# Side-chain swaps in a minibinder against a Halobacteriales PaaI family protein

The starting design was a 63-residue minibinder that laid two helices and its N-terminal loop against a PaaI family protein from Halobacteriales. The structures and binding effects described here are a computational model's best guesses, and none was measured.

Target sequence: MADAEPSDIPDEAAALLQEYLEAEHEFLSWLGFTVDALETGRMVATIPFDEKLTNPTDPPTIQGGVASTLVDVVGGIVLRPYLTDPINDDLSTINLNVNYLRPAAGDLTATAEVVRAGGSVGVSTIEVVSETPDGEEKPVVVGQGAYRLFRS

Starting binder: HRPLLSERFLNRIRSLVESDDPENEAALRLAARINPGRADDDPGAREVLEEVRRKLREMAAAQ

In silico complex, binder last:
């Protein structure tokens, strides 16, 4: 069985998508979601630290649901070049596995990579790094997403 | 009543419509998917998106 072959998202479409996600999408813009890199098979994105997103700890640390949201979003978007129509085809989350390794006291930066894009299911892996309370940059989350692909 | 899409974003879409660059087709198709809600909620955004759809029809007819 052949895996899907990716197609690049043209530069202007990728730029428009990024501007929409960062400034126009109400939820993602409220989170401060920023696309750092978007390549075929790989995506990097950041949610900047903001006290509105934290647990009431000392020092404040990012609530785990924020990190799992970031994992879910980038895990899905990274699969889009593997859809028949990267722009118009739908996908939806089947399963999200998130392992919280350490508290996050800084920006959350996620790197998503495609594991496999089949006919109807895509899988991605995600690592989130952040500053830990002791001041070091470390992985704070590792995750995997599985997504149903609705191919036109 | 607050606009669903910023004027800056709408102006960027207008620029795409006004260009004759066929490489912008994918960006125009993305713009057409952005639904600003009901037409009554954001008529400025609706007008821009109607222009996008017109441009896409013109591009399809030229192929």
């Amino acid at each position: 069985m052949a895996d899907a072959e990716p197609s690049d998202i043209p530069d202007e479409a990728a730029a428009l998508l990024q501007e929409y996600l960062e400034a126009e999408h109400e939820f993602l813009s409220w989170l401060g979601f920023t696309v750092d890199a978007l390549e075929t098979g790989r995506m990097v994105a950041t949610i900047p630290f903001d006290e509105k997103l934290t647990n009431p700890t000392d020092p404040p640390t990012i609530q785990g649901g924020v990190a799992s949201t970031l994992v879910d979003v980038v895990g899905g978007i990274v699969l889009r070049p593997y859809l028949t129509d990267p722009i118009n085809d739908d996908l939806s989350t089947i399963n999200l596995n998130v392992n919280y390794l350490r508290p996050a006291a800084g920006d959350l930066t996620a790197t998503a990579e495609v594991v496999r894009a089949g006919g109807s299911v895509g899988v991605s892996t995600i690592e989130v790094v952040s500053e830990t309370p002791d001041g070091e940059e470390k992985p704070v989350v590792v995750g995997q997403g599985a997504y149903r692909l609705f191919r036109s | 009543h607050r606009p669903l899409l910023s004027e800056r974003f709408l102006n960027r879409i207008r620029s795409l419509v006004e260009s004759d660059d066929p490489e912008n087709e994918a960006a125009l198709r993305l713009a057409a998917r952005i639904n600003p809600g009901r037409a009554d909620d954001d008529p400025g955004a609706r007008e821009v998106l109607e222009e996008v759809r017109r441009k896409l029809r013109e591009m399809a007819a030229a192929q």

On the binder's first helix, F9, R12 and L16 followed an acidic target helix that also exposed its own L16 and Y20. On the second, A26 and A27 sat near target P10 and A13, L30 and I34 covered hydrophobic side chains, and R29 and R33 reached the target loop spanning D85 to D90. Binder R2 and S6 held target E26 and E24, respectively.

Each design below was built from, and compared with, the best sequence up to that point, called the parent sequence.

## R33→K

Binder R33 lay against target N88, hydrogen-bonded to its backbone and formed a salt bridge with target D90. Lysine was predicted to boost binding, and the swap was kept. K33 retained both polar interactions but no longer packed against N88, so the contacts alone did not explain the gain.

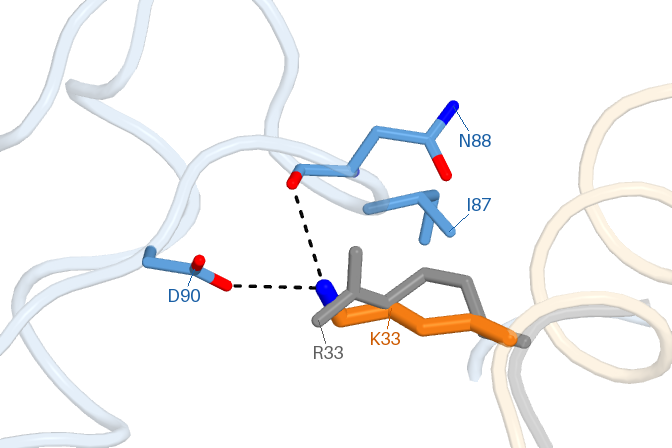
R33→K, with the old side chain in gray, the new one in orange and target I87, N88 and D90 in blue. Only one of the repeated predictions is pictured each time, with dashes for its possible hydrogen bonds; the text counts only contacts that most of the models share.

## L16→F

In the parent sequence, binder L16 only grazed target E12 and L16. The phenylalanine design was expected to be a weaker binder and was dropped. Its ring made fuller contact with both residues, but the extra bulk may have fitted awkwardly.

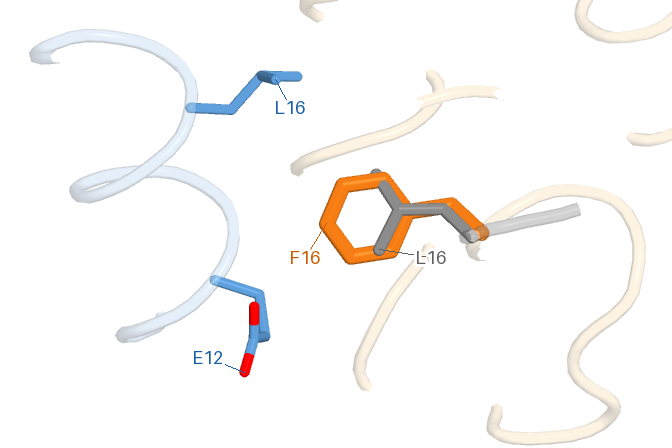
Binder L16→F beside target E12 and L16.

## L28→F

Binder L28, on the second helix, had no lasting contact with the target. Swapping it for phenylalanine was predicted to diminish binding sharply, so leucine stayed. The ring found no target partner either, suggesting an indirect cost, perhaps in the binder's own packing.

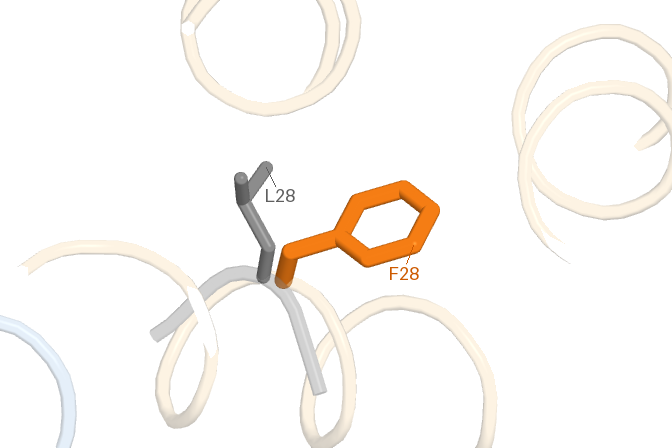
L28→F, with no target residue near enough to show.

## R12→Y

Binder R12 formed salt bridges with target E12 and E19 while resting against target A15 and L16. With tyrosine, the design was predicted to bind far worse and was discarded. It could not be placed reliably on the target. Losing a positive charge between two glutamates was a plausible cause.

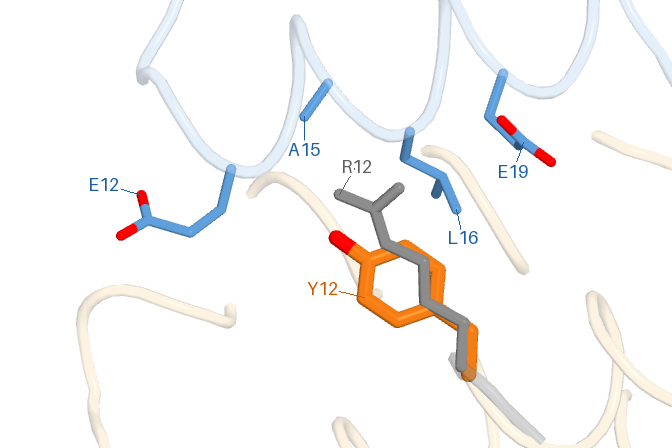
R12→Y with target E12, A15, L16 and E19.

## R12→L and L30→K

This design replaced both the salt-bridging binder R12 and binder L30, which nestled against target L16, L17 and I87. The pair was expected to reduce affinity greatly, and neither swap was kept. No dependable binding pose emerged. One swap removed a charge from an acidic patch and the other put a charge into a hydrophobic one, so either or both could have been responsible.

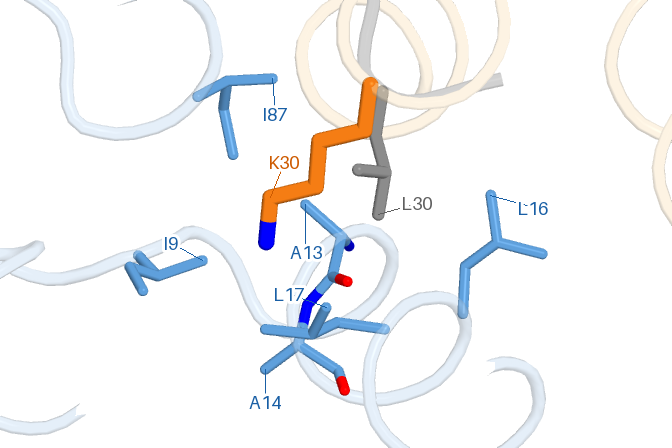
L30→K, overlaid on the earlier design's pose, with nearby target residues including L16, L17 and I87.

## F9→M

Binder F9 sat among target L16, E19, Y20 and E24. The modelled interface deteriorated with methionine, and F9 remained. Methionine reached the same residues, but a flexible chain probably filled the space less well than a flat, rigid ring.

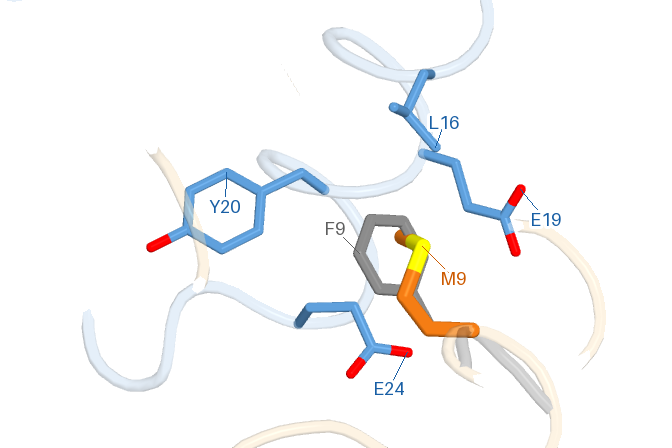
F9→M among target L16, E19, Y20 and E24.

## A26→R

Binder A26 rested its methyl group on target P10. The arginine design was expected to be a much weaker binder and was set aside. Yet R26 still touched P10 and gained a salt bridge to target D85, while the backbone of binder L30 gained a hydrogen bond to target N88. Fitting so long a side chain here may have cost more than those bonds returned.

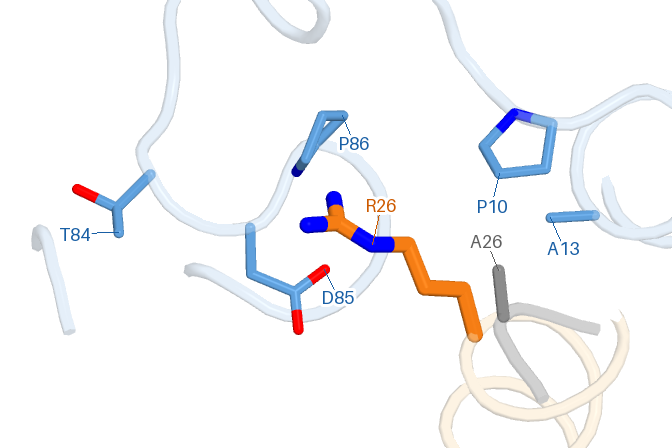
A26→R near target P10, A13 and D85.

## F9→Y and R29→A

Binder F9 occupied the patch around target Y20, and binder R29 paired with target D85. Together, the swaps were predicted to diminish binding, leaving the parent sequence unchanged. Y9 kept the ring's neighbors, whereas A29 lost the salt bridge and only brushed target N88. New contacts from binder P3 to target E26 and binder R38 to the target E24 backbone did not compensate. This design alone could not separate the two swaps.

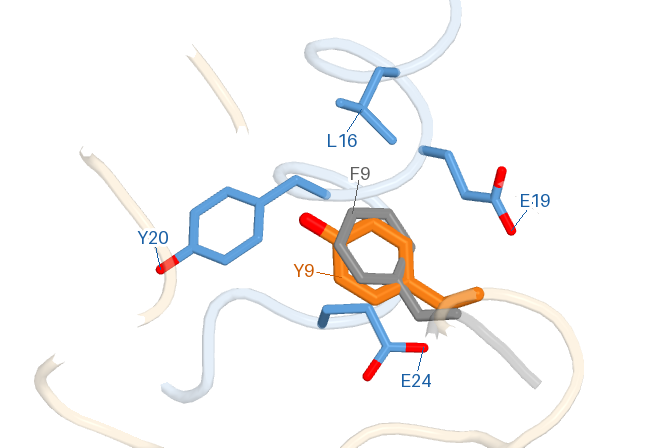
F9→Y in the double swap, with target L16, E19, Y20 and E24.

## F9→Y alone

Here the only change was a hydroxyl on binder F9, the ring lying against target L16, E19, Y20 and E24. The design was predicted to bind worse and was not kept. Y9 added a hydrogen bond to the target L16 backbone and binder R29 met target I87, but binder R8 lost its salt bridge to target E19. Accommodating the hydroxyl may have nudged the first helix out of place.

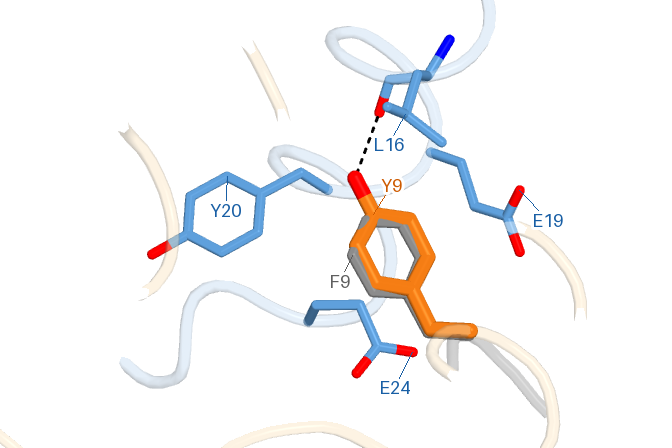
The single F9→Y swap against target L16, E19, Y20 and E24.

## P36→G

Binder P36 lay in the second helix without a regular target partner. Glycine was expected to enhance affinity greatly, and it joined K33 in the parent sequence. G36 also stayed off the target, although binder P3 now leaned on target E26. Proline restricts the backbone and cannot donate a helical hydrogen bond, so removing it may have let the binder settle more comfortably.

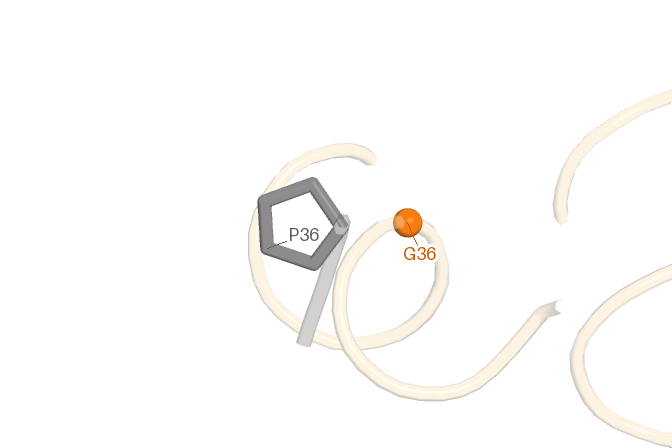
P36→G, with no target residue within drawing distance.

## E23→A

Binder E23 made only glancing contact with target P10. Alanine left predicted binding about the same, so E23 stayed. Binder A23 had no persistent contact, while binder R12 gained packing against target L16 and binder R38 bonded to the target E24 backbone. The glutamate apparently contributed little.

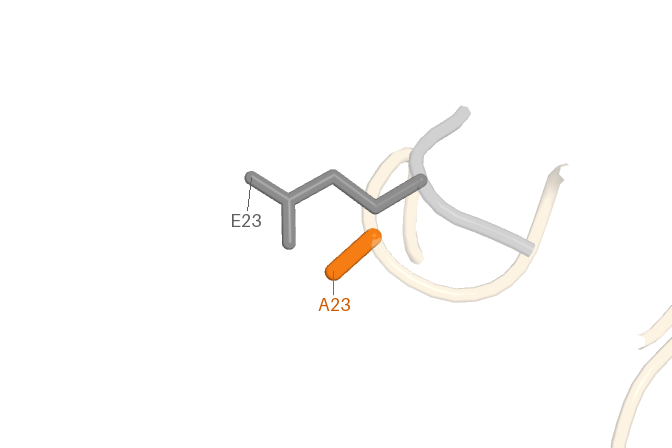
Binder E23→A, with no target residue close enough to appear.

## L4→P and S19→A

Binder L4, in the N-terminal loop, skimmed target E24, and binder S19, on the first helix, had no stable target contact. The modelled interface improved, and both swaps were carried forward. Neither new residue engaged the target, though binder K33 now packed against target I87. Proline may have stiffened the loop, or alanine stabilized the helix, but neither was tested alone.

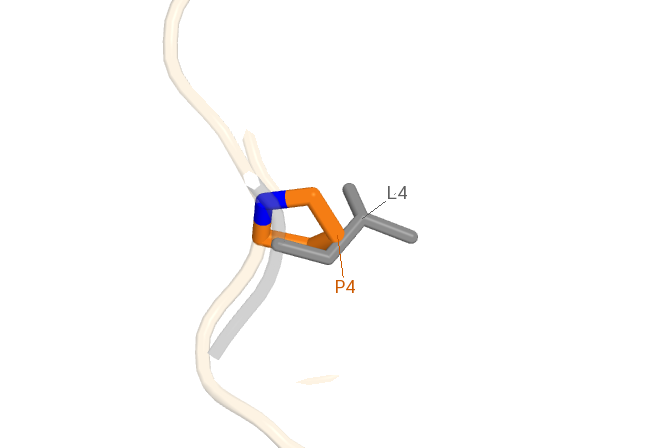
L4→P, with no target residue in close range.

## P3→R and K33→A

Binder P3 rested on target E26. Binder K33 touched target I87 and bonded to its backbone, but also sat near the positive charge of target R80. The double swap was expected to leave affinity essentially unchanged and was not adopted.

R3 kept the E26 contact and hydrogen-bonded to target A23, E24, E26 and S29, mostly involving backbone atoms. Meanwhile, A33 scarcely reached target I87 and N88, and binder R2 lost its packing against E26. Gains and losses may have cancelled, or each may have mattered little.

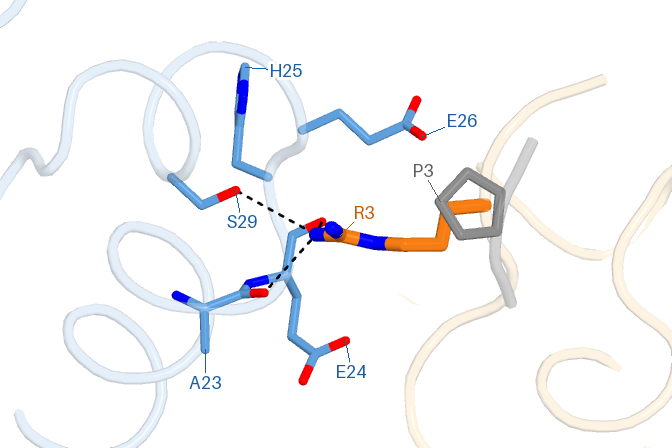
P3→R beside target A23, E24, E26 and S29.

## A27→F

Binder A27 lay against target E12 and A13. Phenylalanine was predicted to diminish binding severely, and alanine was retained. The design's position on the target became uncertain, probably because the ring could not fit where the helices approached so closely.

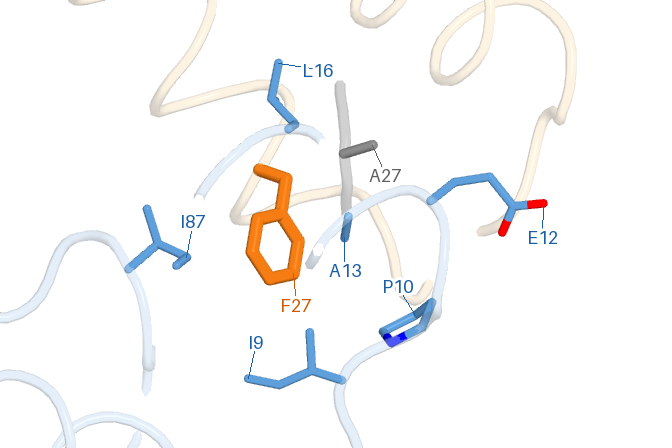
A27→F with target P10, E12, A13 and L16 among its neighbors.

## R8→F and A27→T

Binder R8 lightly touched target E19, while binder A27 was tucked against target E12 and A13. This design was predicted to bind far worse and was dropped. F8 lay against E19, and T27 added contact with target L16 and a hydrogen bond to the A13 backbone. Binder A26 lost target P10, and binder K33 traded packing on target I87 for a salt bridge to target D90. Branched threonine may have displaced the second helix, though the R8 swap could also have contributed.

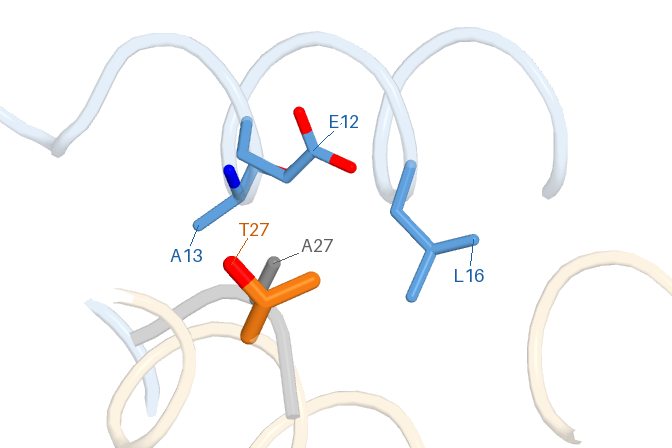
A27→T against target E12, A13 and L16.

## K33→V

Binder K33 contacted target I87 and its backbone, close to target R80. Valine was predicted to bind about equally well, so lysine stayed. V33 made only faint contact with target I87 and N88. Relief of charge repulsion may have offset the lost hydrogen bond and packing.

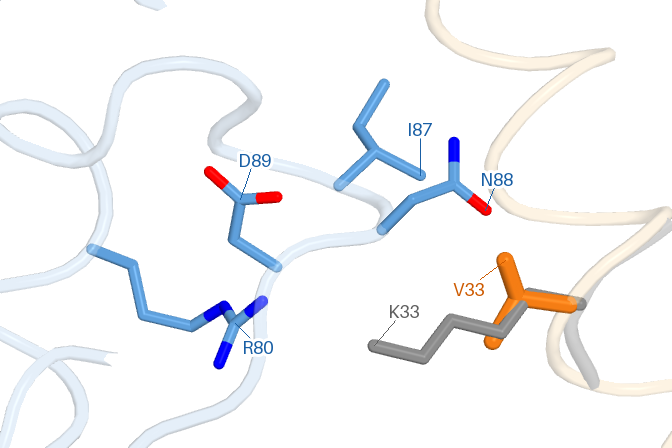
K33→V near target R80, I87, N88 and D89.

## The resulting binder and what the target wants

The best design came from the L4→P and S19→A step and also carried R33→K and P36→G. It was expected to be a much stronger binder than the start, and its interface was modelled with confidence.

Final binder: HRPPLSERFLNRIRSLVEADDPENEAALRLAAKINGGRADDDPGAREVLEEVRRKLREMAAAQ

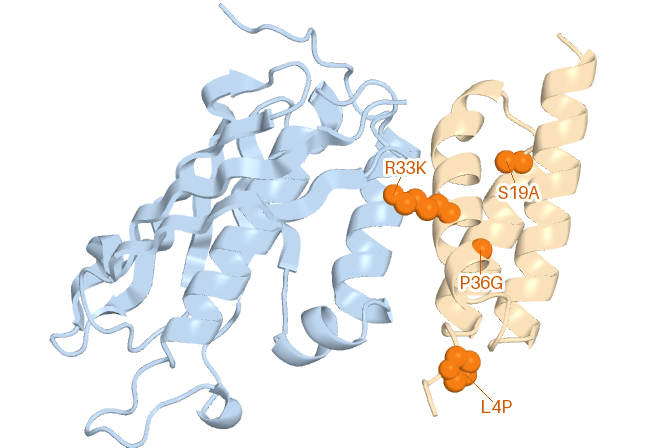
The final complex, with the target in pale blue, the binder in pale orange and side chains changed from the start as orange spheres.

The predictions favored a hydrophobic center bordered by partners for the target's acidic residues. In the center, binder position 9 preferred phenylalanine to methionine or tyrosine, and position 16 preferred leucine to phenylalanine. Binder L30 covered target L16, L17 and I87, though it was never swapped alone, and the untested I34 covered target Y20. Binder positions 26 and 27 fared best as small alanines.

Around that center, the predictions favored keeping binder R12 beside target E19. Binder R2, S6 and R29 paired with target E26, E24 and D85, although their individual value was not isolated. Binder position 33 was more tolerant, with lysine ahead of arginine and valine about level with lysine.

The changes to avoid, by these predictions, were added bulk at binder positions 16 and 26 to 28, and removal of R12. Extra hydrogen bonds and salt bridges did not reliably help, and the largest predicted gain came from replacing a helical proline that had no lasting contact with the target.